The target is a bacterial zinc finger CHC2-type domain-containing protein.

Target sequence: MLAPPDREFEWIIAQKKETKFMAKKYNLENLRQVDFTRFINTPIREVSGKKLTLCPFHTEGSPSFFIYPDNSYHCFGCGTHGNAIDFLIKKLGYSFEHACSILEEL

Starting minibinder sequence: QSEADKLIERMKDFVDFLKEMIEENKRRRAAKGGSGNGDDDYFTDEELERAFRKMMKNESKEFAKLGVPPSEVESLFERLWRDFMRALS

Structure prediction before any mutation:
């Protein structure tokens, strides 16, 4: 399989156009670094811009969800990681554009 | 190797954070009226130790995927574990 079927290729082209449009409308690098922790409902401990809480992506009784000063995250319990846009998409189920719209308003 | 080095740095940041929480727990226990562990805003020493152990278990798999020799991973984890256990004592 050296190339996708015609319908998958059309989907790939459409996704590239949407991402290019969103980058024109939003400063994506800024949005990736927005503080998304208002969407976390477990206690958060913060020291020196780093945060630790229970992972919202898997069930655990000890804290493994680590948030860095740039608001990227890494769970040392299950391995999930990402930026603020990823969190809204993966955890909250937003579309890419909707996630950007929400982060812009924060 | 570059990805492994980044992972090691992220792990060291996490361990340093856990150690700071342990030291803060000690300071709160030393302060009269502040045994202060197990409330909603703080993690106990036991929870922090479990978090460390889970990190070692999960990240051993990630290092294997990155092709880091098991002996190097074991050496790293042993150093981090000894340092972490010193904070618990």
């Amino acid at each position: 399989m050296l190339a996708p079927p015609d319908r998958e290729f059309e989907w790939i082209i459409a996704q590239k156009k949407e991402t290019k449009f969103m980058a024109k409308k939003y400063n994506l690098e800024n949005l990736r670094q927005v503080d998304f922790t208002r969407f976390i409902n477990t206690p958060i401990r913060e020291v020196s811009g780093k945060k630790l809480t229970l992972c919202p992506f898997h069930t655990e009784g000890s804290p493994s969800f680590f948030i860095y000063p740039d608001n990227s995250y890494h769970c040392f319990g299950c391995g999930t990681h990402g930026n603020a846009i990823d969190f809204l998409i993966k955890k909250l189920g937003y579309s890419f554009e909707h996630a950007c719209s929400i982060l812009e308003e924060l | 190797q570059s990805e492994a080095d980044k992972l090691i740095e992220r792990m060291k940041d996490f361990v340093d954070f856990l150690k700071e929480m342990i030291e803060e727990n000690k300071r709160r226990r030393a302060a009269k009226g502040g045994s202060g562990n197990g409330d909603d805003d703080y993690f106990t020493d036991e929870e922090l130790e479990r978090a460390f152990r889970k990190m070692m278990k999960n990240e051993s798999k990630e290092f294997a995927k990155l092709g880091v020799p098991p002996s190097e991973v074991e050496s790293l984890f042993e150093r981090l574990w000894r340092d972490f256990m010193r904070a618990l004592s």

All the structures and binding outcomes here are computed predictions, and none has been measured.

## Candidate 1: position 10

What happens when Arg10, in the binder's first helix, changes to Trp?

Prediction: Binding is much weaker. Arg10 rests against the target's Tyr68, and Trp extends that contact to His74 and Phe76. However, the binder's Lys54 loses its hydrogen bonds to target Ser62, so accommodating the bulky ring may disturb the fit elsewhere. The starting design remains the parent.

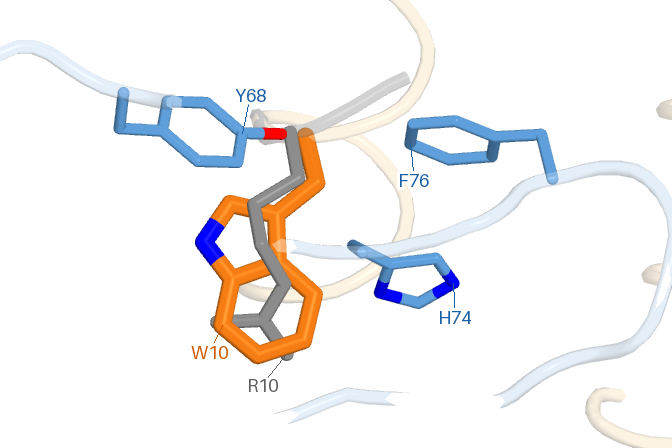
Arg10 to Trp beside Tyr68, His74 and Phe76, with the old side chain in gray, the new one in orange and target residues in blue. In every panel, a dashed line is a polar contact in that particular model; the description keeps to bonds found in a majority of the models.

## Candidate 2: position 14

How does the binder respond to changing Phe14 to Trp, also in the first helix?

Prediction: It binds much more weakly, and the complex can no longer be modelled with confidence. Phe14 nestles among the target's Leu52, Phe66 and Phe76. This hydrophobic patch probably cannot accommodate the larger ring, and Phe stays.

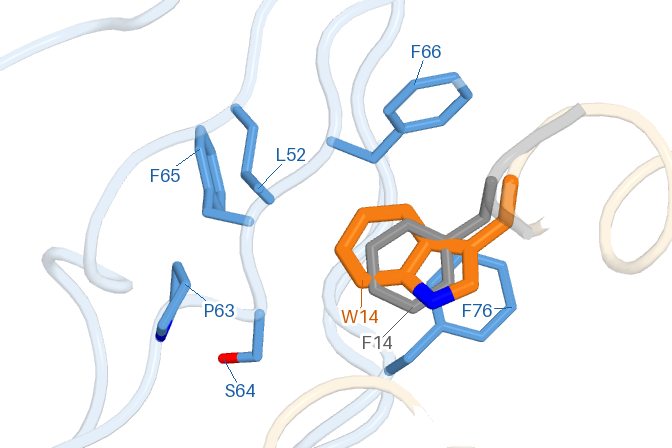
Phe14 to Trp, with target residues including Leu52, Phe66 and Phe76.

## Candidate 3: position 48

What does Leu48 to Met do in the second helix?

Prediction: Binding is essentially unchanged. Leu only grazes the target's Leu52 and Pro63, and Met grazes just Pro63. Exchanging hydrophobic side chains seems to matter little at this distance, and the parent keeps Leu.

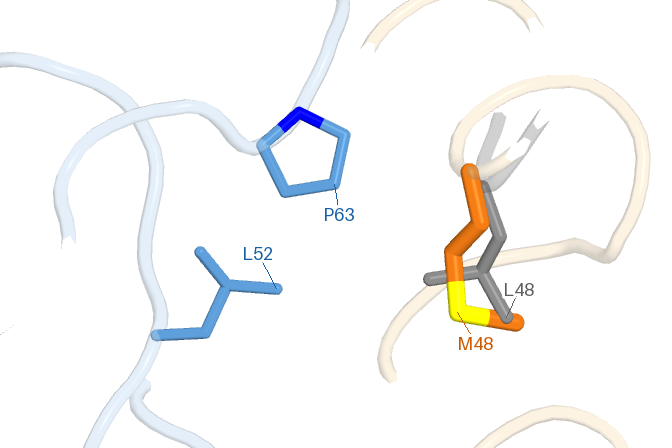
Leu48 to Met near the target's Leu52 and Pro63.

## Candidate 4: position 47

What follows from reversing the neighboring charge, Glu47 to Lys?

Prediction: Binding weakens sharply. Glu47 brushes the target loop from Gly61 to Pro63, while Lys makes no lasting contact. The binder shifts, and its Phe14 comes away from target Leu52. A long, positive side chain may favor a poorer placement here, so the substitution is dropped.

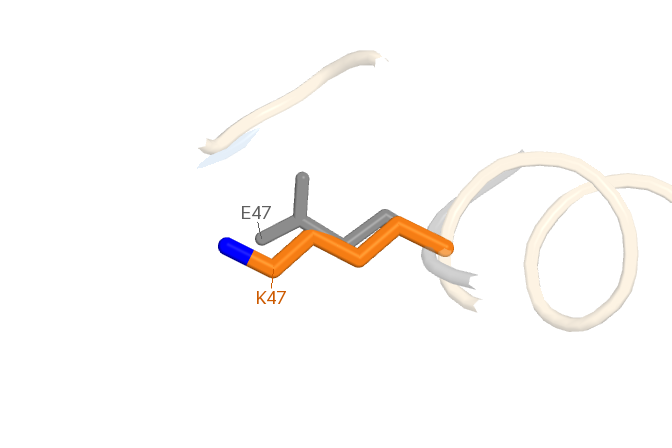
Glu47 to Lys, with the old binder overlaid on the new pose and no target residue close enough to draw.

## Candidate 5: position 17

What is the effect of Phe17 to Ala in the first helix?

Prediction: Binding is stronger. Phe17 spreads across the target's Arg45 to Val47, Lys50 to Leu52, and Phe66, whereas Ala touches only Phe66. The binder's salt bridges to target Lys50 and Arg45 also disappear, but its Arg10 now reaches target Phe76 and its Met21 reaches target Leu52. The ring may have been propping the helix away from a better fit. This candidate becomes the parent.

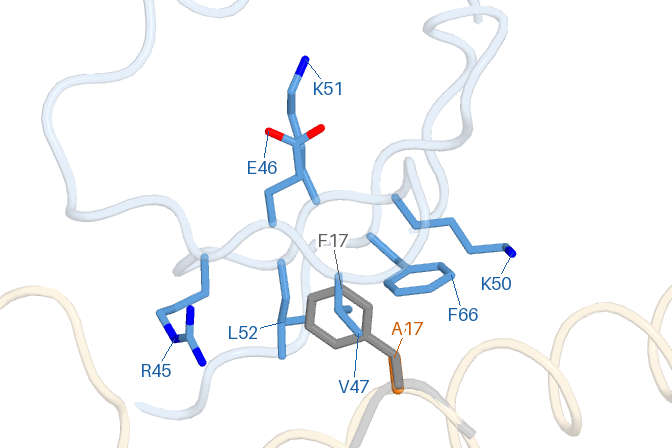
Phe17 to Ala, with target residues including Arg45, Val47, Lys50, Leu52 and Phe66.

## Candidate 6: positions 21, 24 and 40

How do Met21 to Tyr and Glu24 to Asp in the first helix combine with Asp40 to Met in the following loop?

Prediction: Together they make binding much weaker. Tyr21 keeps Met's contacts with the target's Arg45 and Val47 but misses Leu52. Asp24 and Met40 give up faint contacts with target Arg45 and Pro43, respectively. Tyr may be too bulky, though no single substitution can be blamed, and none is kept.

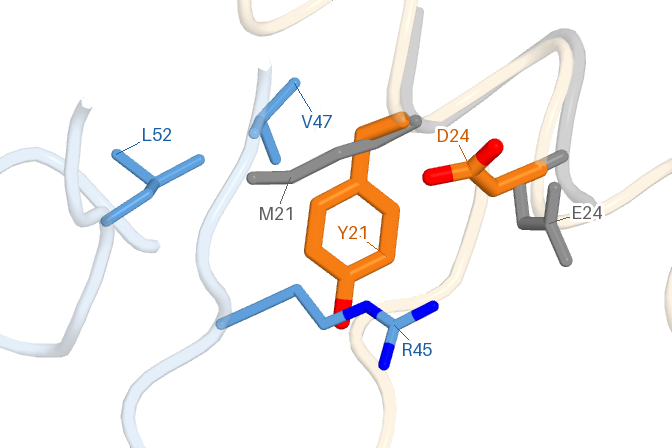
Met21 to Tyr and Glu24 to Asp, with the target's Arg45, Val47 and Leu52.

## Candidate 7: position 21

What about Met21 to Leu on its own?

Prediction: This time binding is stronger. Like Tyr, Leu touches the target's Arg45 and Val47 without reaching Leu52, so that lost contact need not be costly. The binder's Ala17 also meets target Val47. Leu is compact, hydrophobic and less flexible than Met, which may give a snugger fit. It joins Ala17 in the parent.

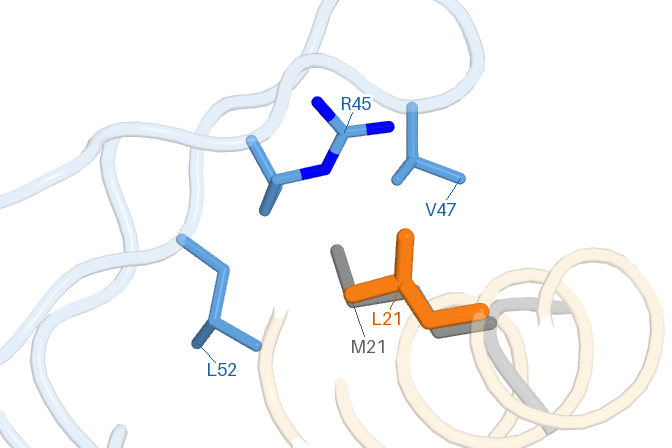
Met21 to Leu beside the target's Arg45, Val47 and Leu52.

## Candidate 8: position 51

How does Ala51 to Val fare in the second helix?

Prediction: The result is much weaker binding. Ala sits against the target's Pro63, and Val adds Ser62 and Ser64, while the binder's Phe14 loses touch with that same Ser64. A branched, nonpolar side chain probably crowds this polar stretch, and Val is also less suited to helices. Ala stays.

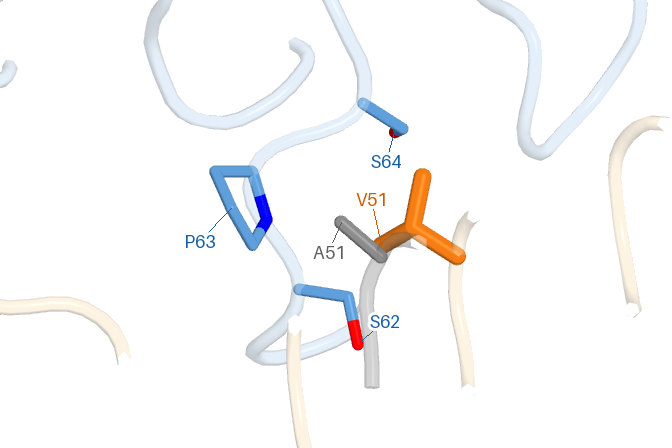
Ala51 to Val against the target's Ser62, Pro63 and Ser64.

## Candidate 9: position 43

What comes of Phe43 to Ser, in the loop between the first two helices?

Prediction: Binding is far weaker, and the binder's placement becomes uncertain. Phe43 lies against the target's Arg45, Thr53, Leu54 and Pro63. A small polar side chain cannot cover that surface, which suggests that the ring anchors the binder's loop. The parent retains Phe.

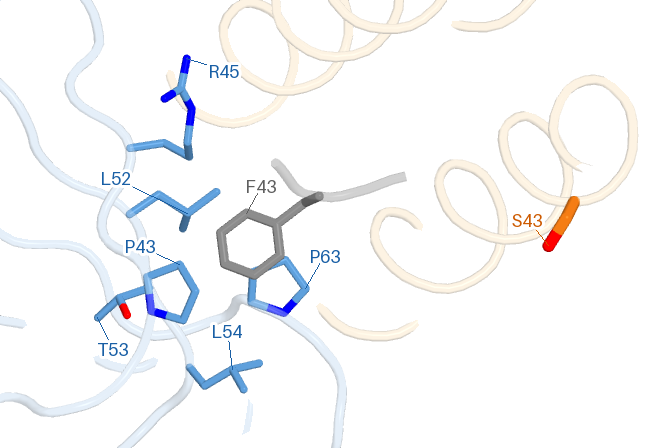
Phe43 to Ser, overlaid on the earlier pose, with target residues including Arg45, Thr53, Leu54 and Pro63.

## Candidate 10: positions 24, 42 and 58

What if Glu24 to Ala in the first helix, Tyr42 to Leu in the loop and Asn58 to Asp in the second helix come together?

Prediction: The combination binds more weakly. Ala24 cannot form the salt bridge that Glu makes with target Arg45 in this parent, and the binder's Arg28 now sits near that like charge. Leu42 keeps Tyr's contact with target Arg45 and adds Pro43, while residue 58 moves from target Phe76 to Gly77. Poorer charge pairing is a plausible cause, but the effects cannot be separated. All three are discarded.

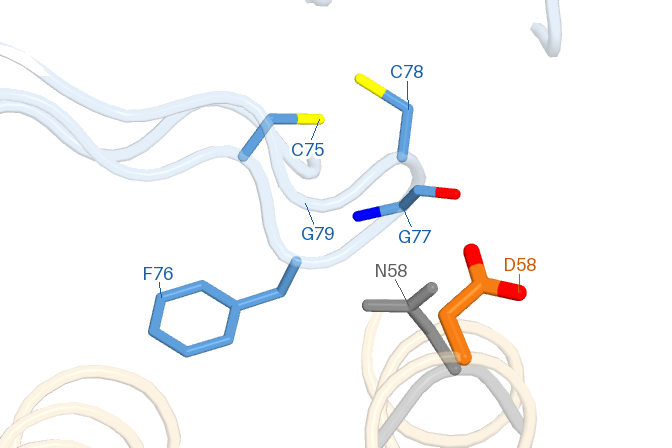
Asn58 to Asp beside the target's Cys75 to Gly79.

## Candidate 11: positions 47, 51 and 62

How does the second helix take Glu47 to Asn, Ala51 to Ser and Glu62 to Arg?

Prediction: Binding strengthens. Asn47 settles against the target's Ser62, which Glu only brushed. Where Ala51 simply touched target Pro63, Ser hydrogen bonds to that residue's backbone and to Ser62. Arg62 reaches the backbone of target Gly79 with a hydrogen bond, whereas Glu had no regular partner.

Modest, uncharged polar side chains may suit the target's Ser62 loop better than the Lys and Val tried earlier, although the gain belongs to the three substitutions as a group. All enter the parent.

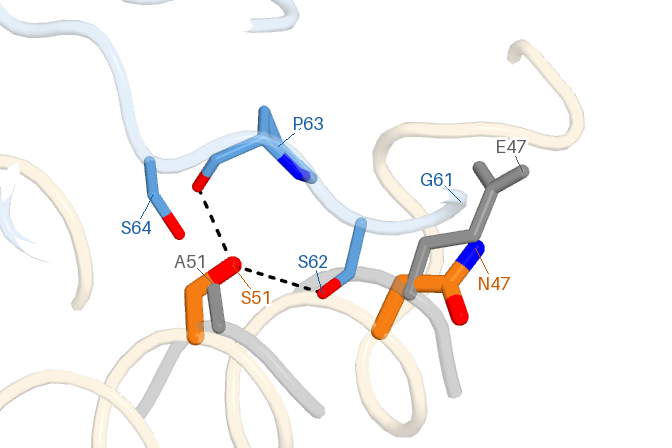
Ala51 to Ser and Glu47 to Asn along the target's Gly61, Ser62, Pro63 and Ser64.

## Candidate 12: position 36

Does Gly36 to Pro in the binder's loop affect binding?

Prediction: Binding stays about the same. Pro restricts the backbone far more than Gly, but neither residue stays in contact with the target. The parent keeps Gly.

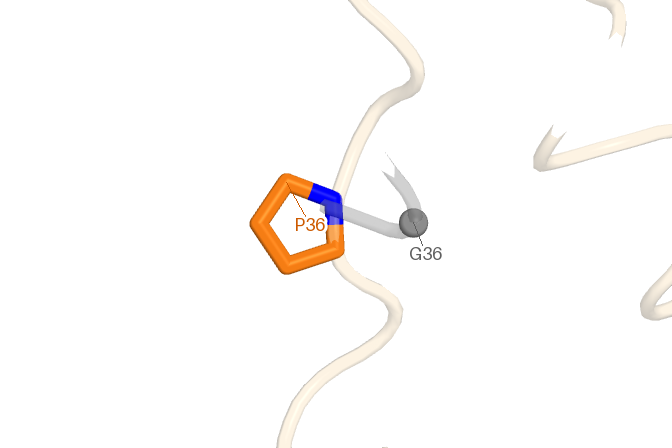
Gly36 to Pro, with the old binder overlaid on the new pose and no target residue in drawing range.

## Candidate 13: position 56

What does Met56 to Glu bring to the second helix?

Prediction: There is no real change in binding. Neither side chain engages the target, which probably explains why the added charge is tolerated. Met stays.

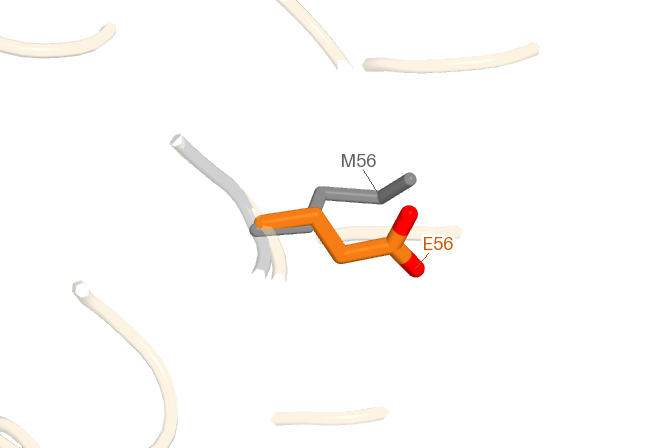
Met56 to Glu, with no target residue near enough to show.

## Candidate 14: position 42

How does Tyr42 to Ile play out in the loop?

Prediction: Binding is comparable to the parent's. Tyr now lies against the target's Pro43 and Leu54. Ile keeps only Leu54, while the binder's Phe43 picks up target Ile44. An aromatic ring appears optional at position 42, but Ile offers no clear gain and is not adopted.

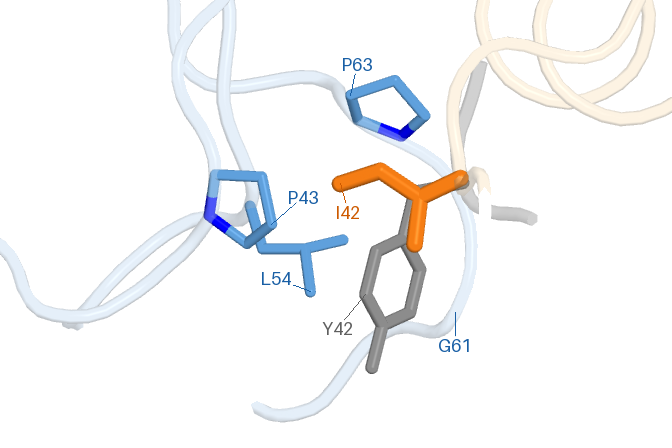
Tyr42 to Ile near the target's Pro43, Leu54, Gly61 and Pro63.

## Candidate 15: position 10

What is the result of Arg10 to Gln in the first helix?

Prediction: Binding holds about level. Both residues rest against the target's Tyr68 and hydrogen bond to it through their own backbone, although the binder's Met11 loses contact with target Phe76. A flexible polar side chain seems sufficient, with or without the charge. Arg remains in the parent.

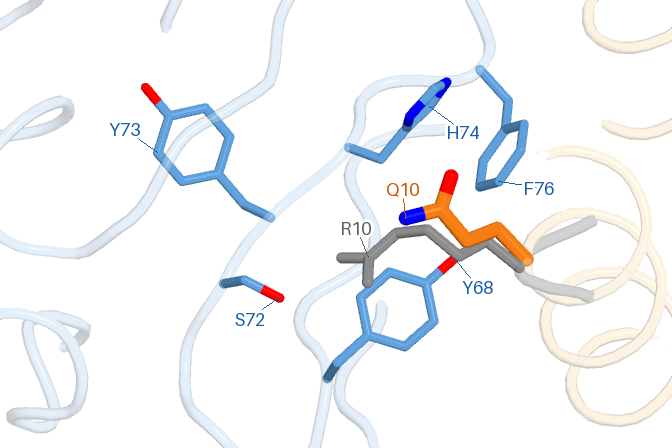
Arg10 to Gln, with target residues including Tyr68, His74 and Phe76.

## Candidate 16: position 3

What happens with Glu3 to Arg, near the start of the first helix?

Prediction: The charge reversal leaves binding much as it was. Neither residue makes a persistent contact with the target, and the parent is unchanged.

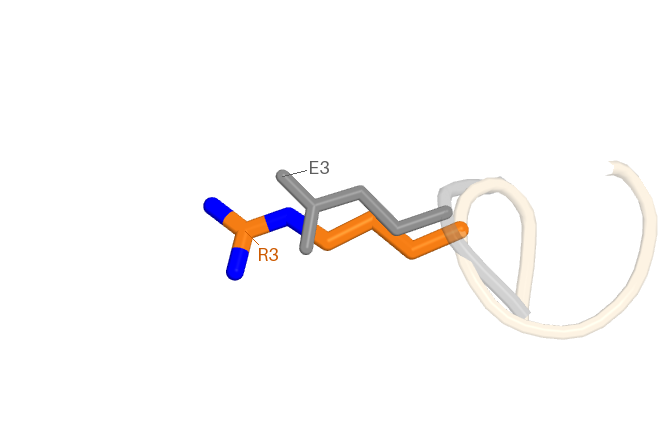
Glu3 to Arg, with no target residue close enough to appear.

## Candidate 17: position 14

How does Phe14 to Leu compare with the parent?

Prediction: Binding is weaker. Leu keeps the target's Phe66 but trades Leu52, Ser64 and Phe76 for Lys50 and Tyr68. The binder's Asp13 regains a salt bridge to target Lys50, while its Arg10 loses hold of target Tyr68. Taken with the Trp result, this suggests that Phe has the size and flat shape this patch needs, and it stays.

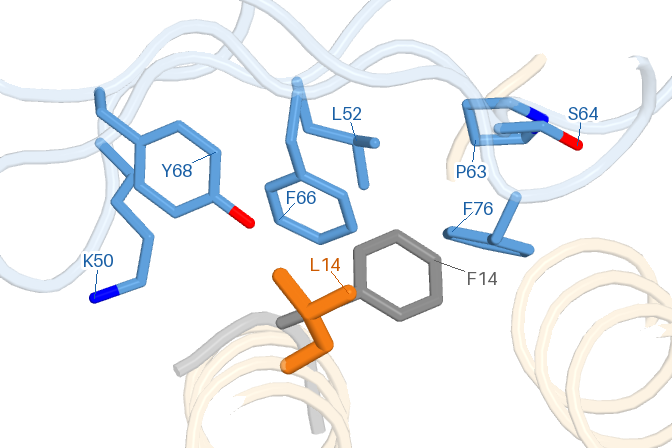
Phe14 to Leu, with target residues including Lys50, Leu52, Phe66, Tyr68 and Phe76.

## Candidate 18: positions 10, 28 and 55

What do Arg10 to Ile and Arg28 to Asp in the first helix do alongside Met55 to Asn in the second?

Prediction: Binding becomes much weaker. Ile10 leaves the target's Tyr68, backbone hydrogen bond included, for His74 and Phe76. Asp28 removes the like charge near target Arg45 but finds no partner. Asn55 still touches target Phe76, offering it a more polar surface than Met did, and the binder's Ser51 loses its hydrogen bond to target Ser62. The cost cannot be assigned to one substitution, and none is carried forward.

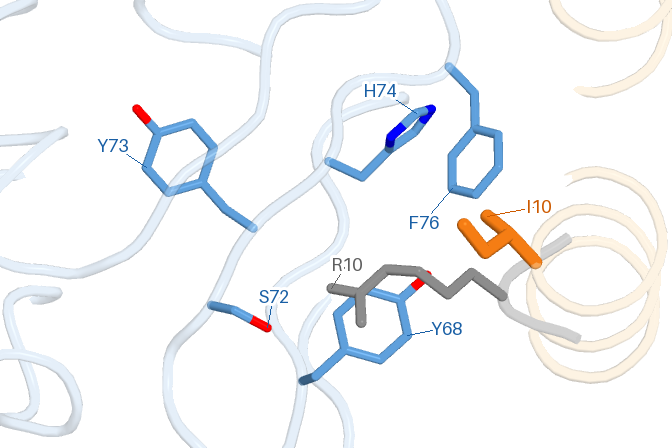
Arg10 to Ile, with target residues including Tyr68, His74 and Phe76.

## The resulting design

The best design is candidate 11, which carries Phe17 to Ala, Met21 to Leu, Glu47 to Asn, Ala51 to Ser and Glu62 to Arg. Its predicted binding is much stronger than the starting design's, and its interface is modelled with confidence.

Final sequence: QSEADKLIERMKDFVDALKELIEENKRRRAAKGGSGNGDDDYFTDENLERSFRKMMKNESKRFAKLGVPPSEVESLFERLWRDFMRALS

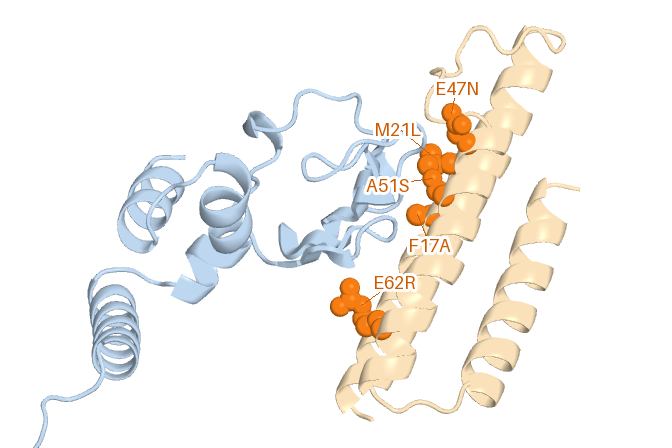
The whole final complex, with the target in pale blue, the binder in pale orange and the side chains that differ from the start as orange spheres.

## What this target wants

The predictions favor two aromatic anchors on the binder: Phe14 among the target's Leu52, Phe66 and Phe76, and Phe43 against its Pro43, Arg45, Leu52 and Pro63. Along the first helix, they prefer a small residue at 17 and Leu at 21, beside target Arg45 and Val47. Position 10 does best with a flexible polar residue, Arg or Gln, against target Tyr68.

On the second helix, the favored set is Asn47 and Ser51 facing the target's Ser62 loop, with Arg62 reaching the backbone of target Gly79. The binder's Lys54 pairs with target Glu60, Ser62 and Ser64, and its Glu59 with target His74, though neither was varied. Its Met11 and Met55 lie against target Phe76. Binder positions 3, 36, 42, 48 and 56 look more forgiving.

The predictions argue against Trp at 10, Trp or Leu at 14, Phe at 17, Ser at 43, Lys at 47 and Val at 51. Touching more of the target is no guarantee of stronger predicted binding, and here a close fit appears to matter more.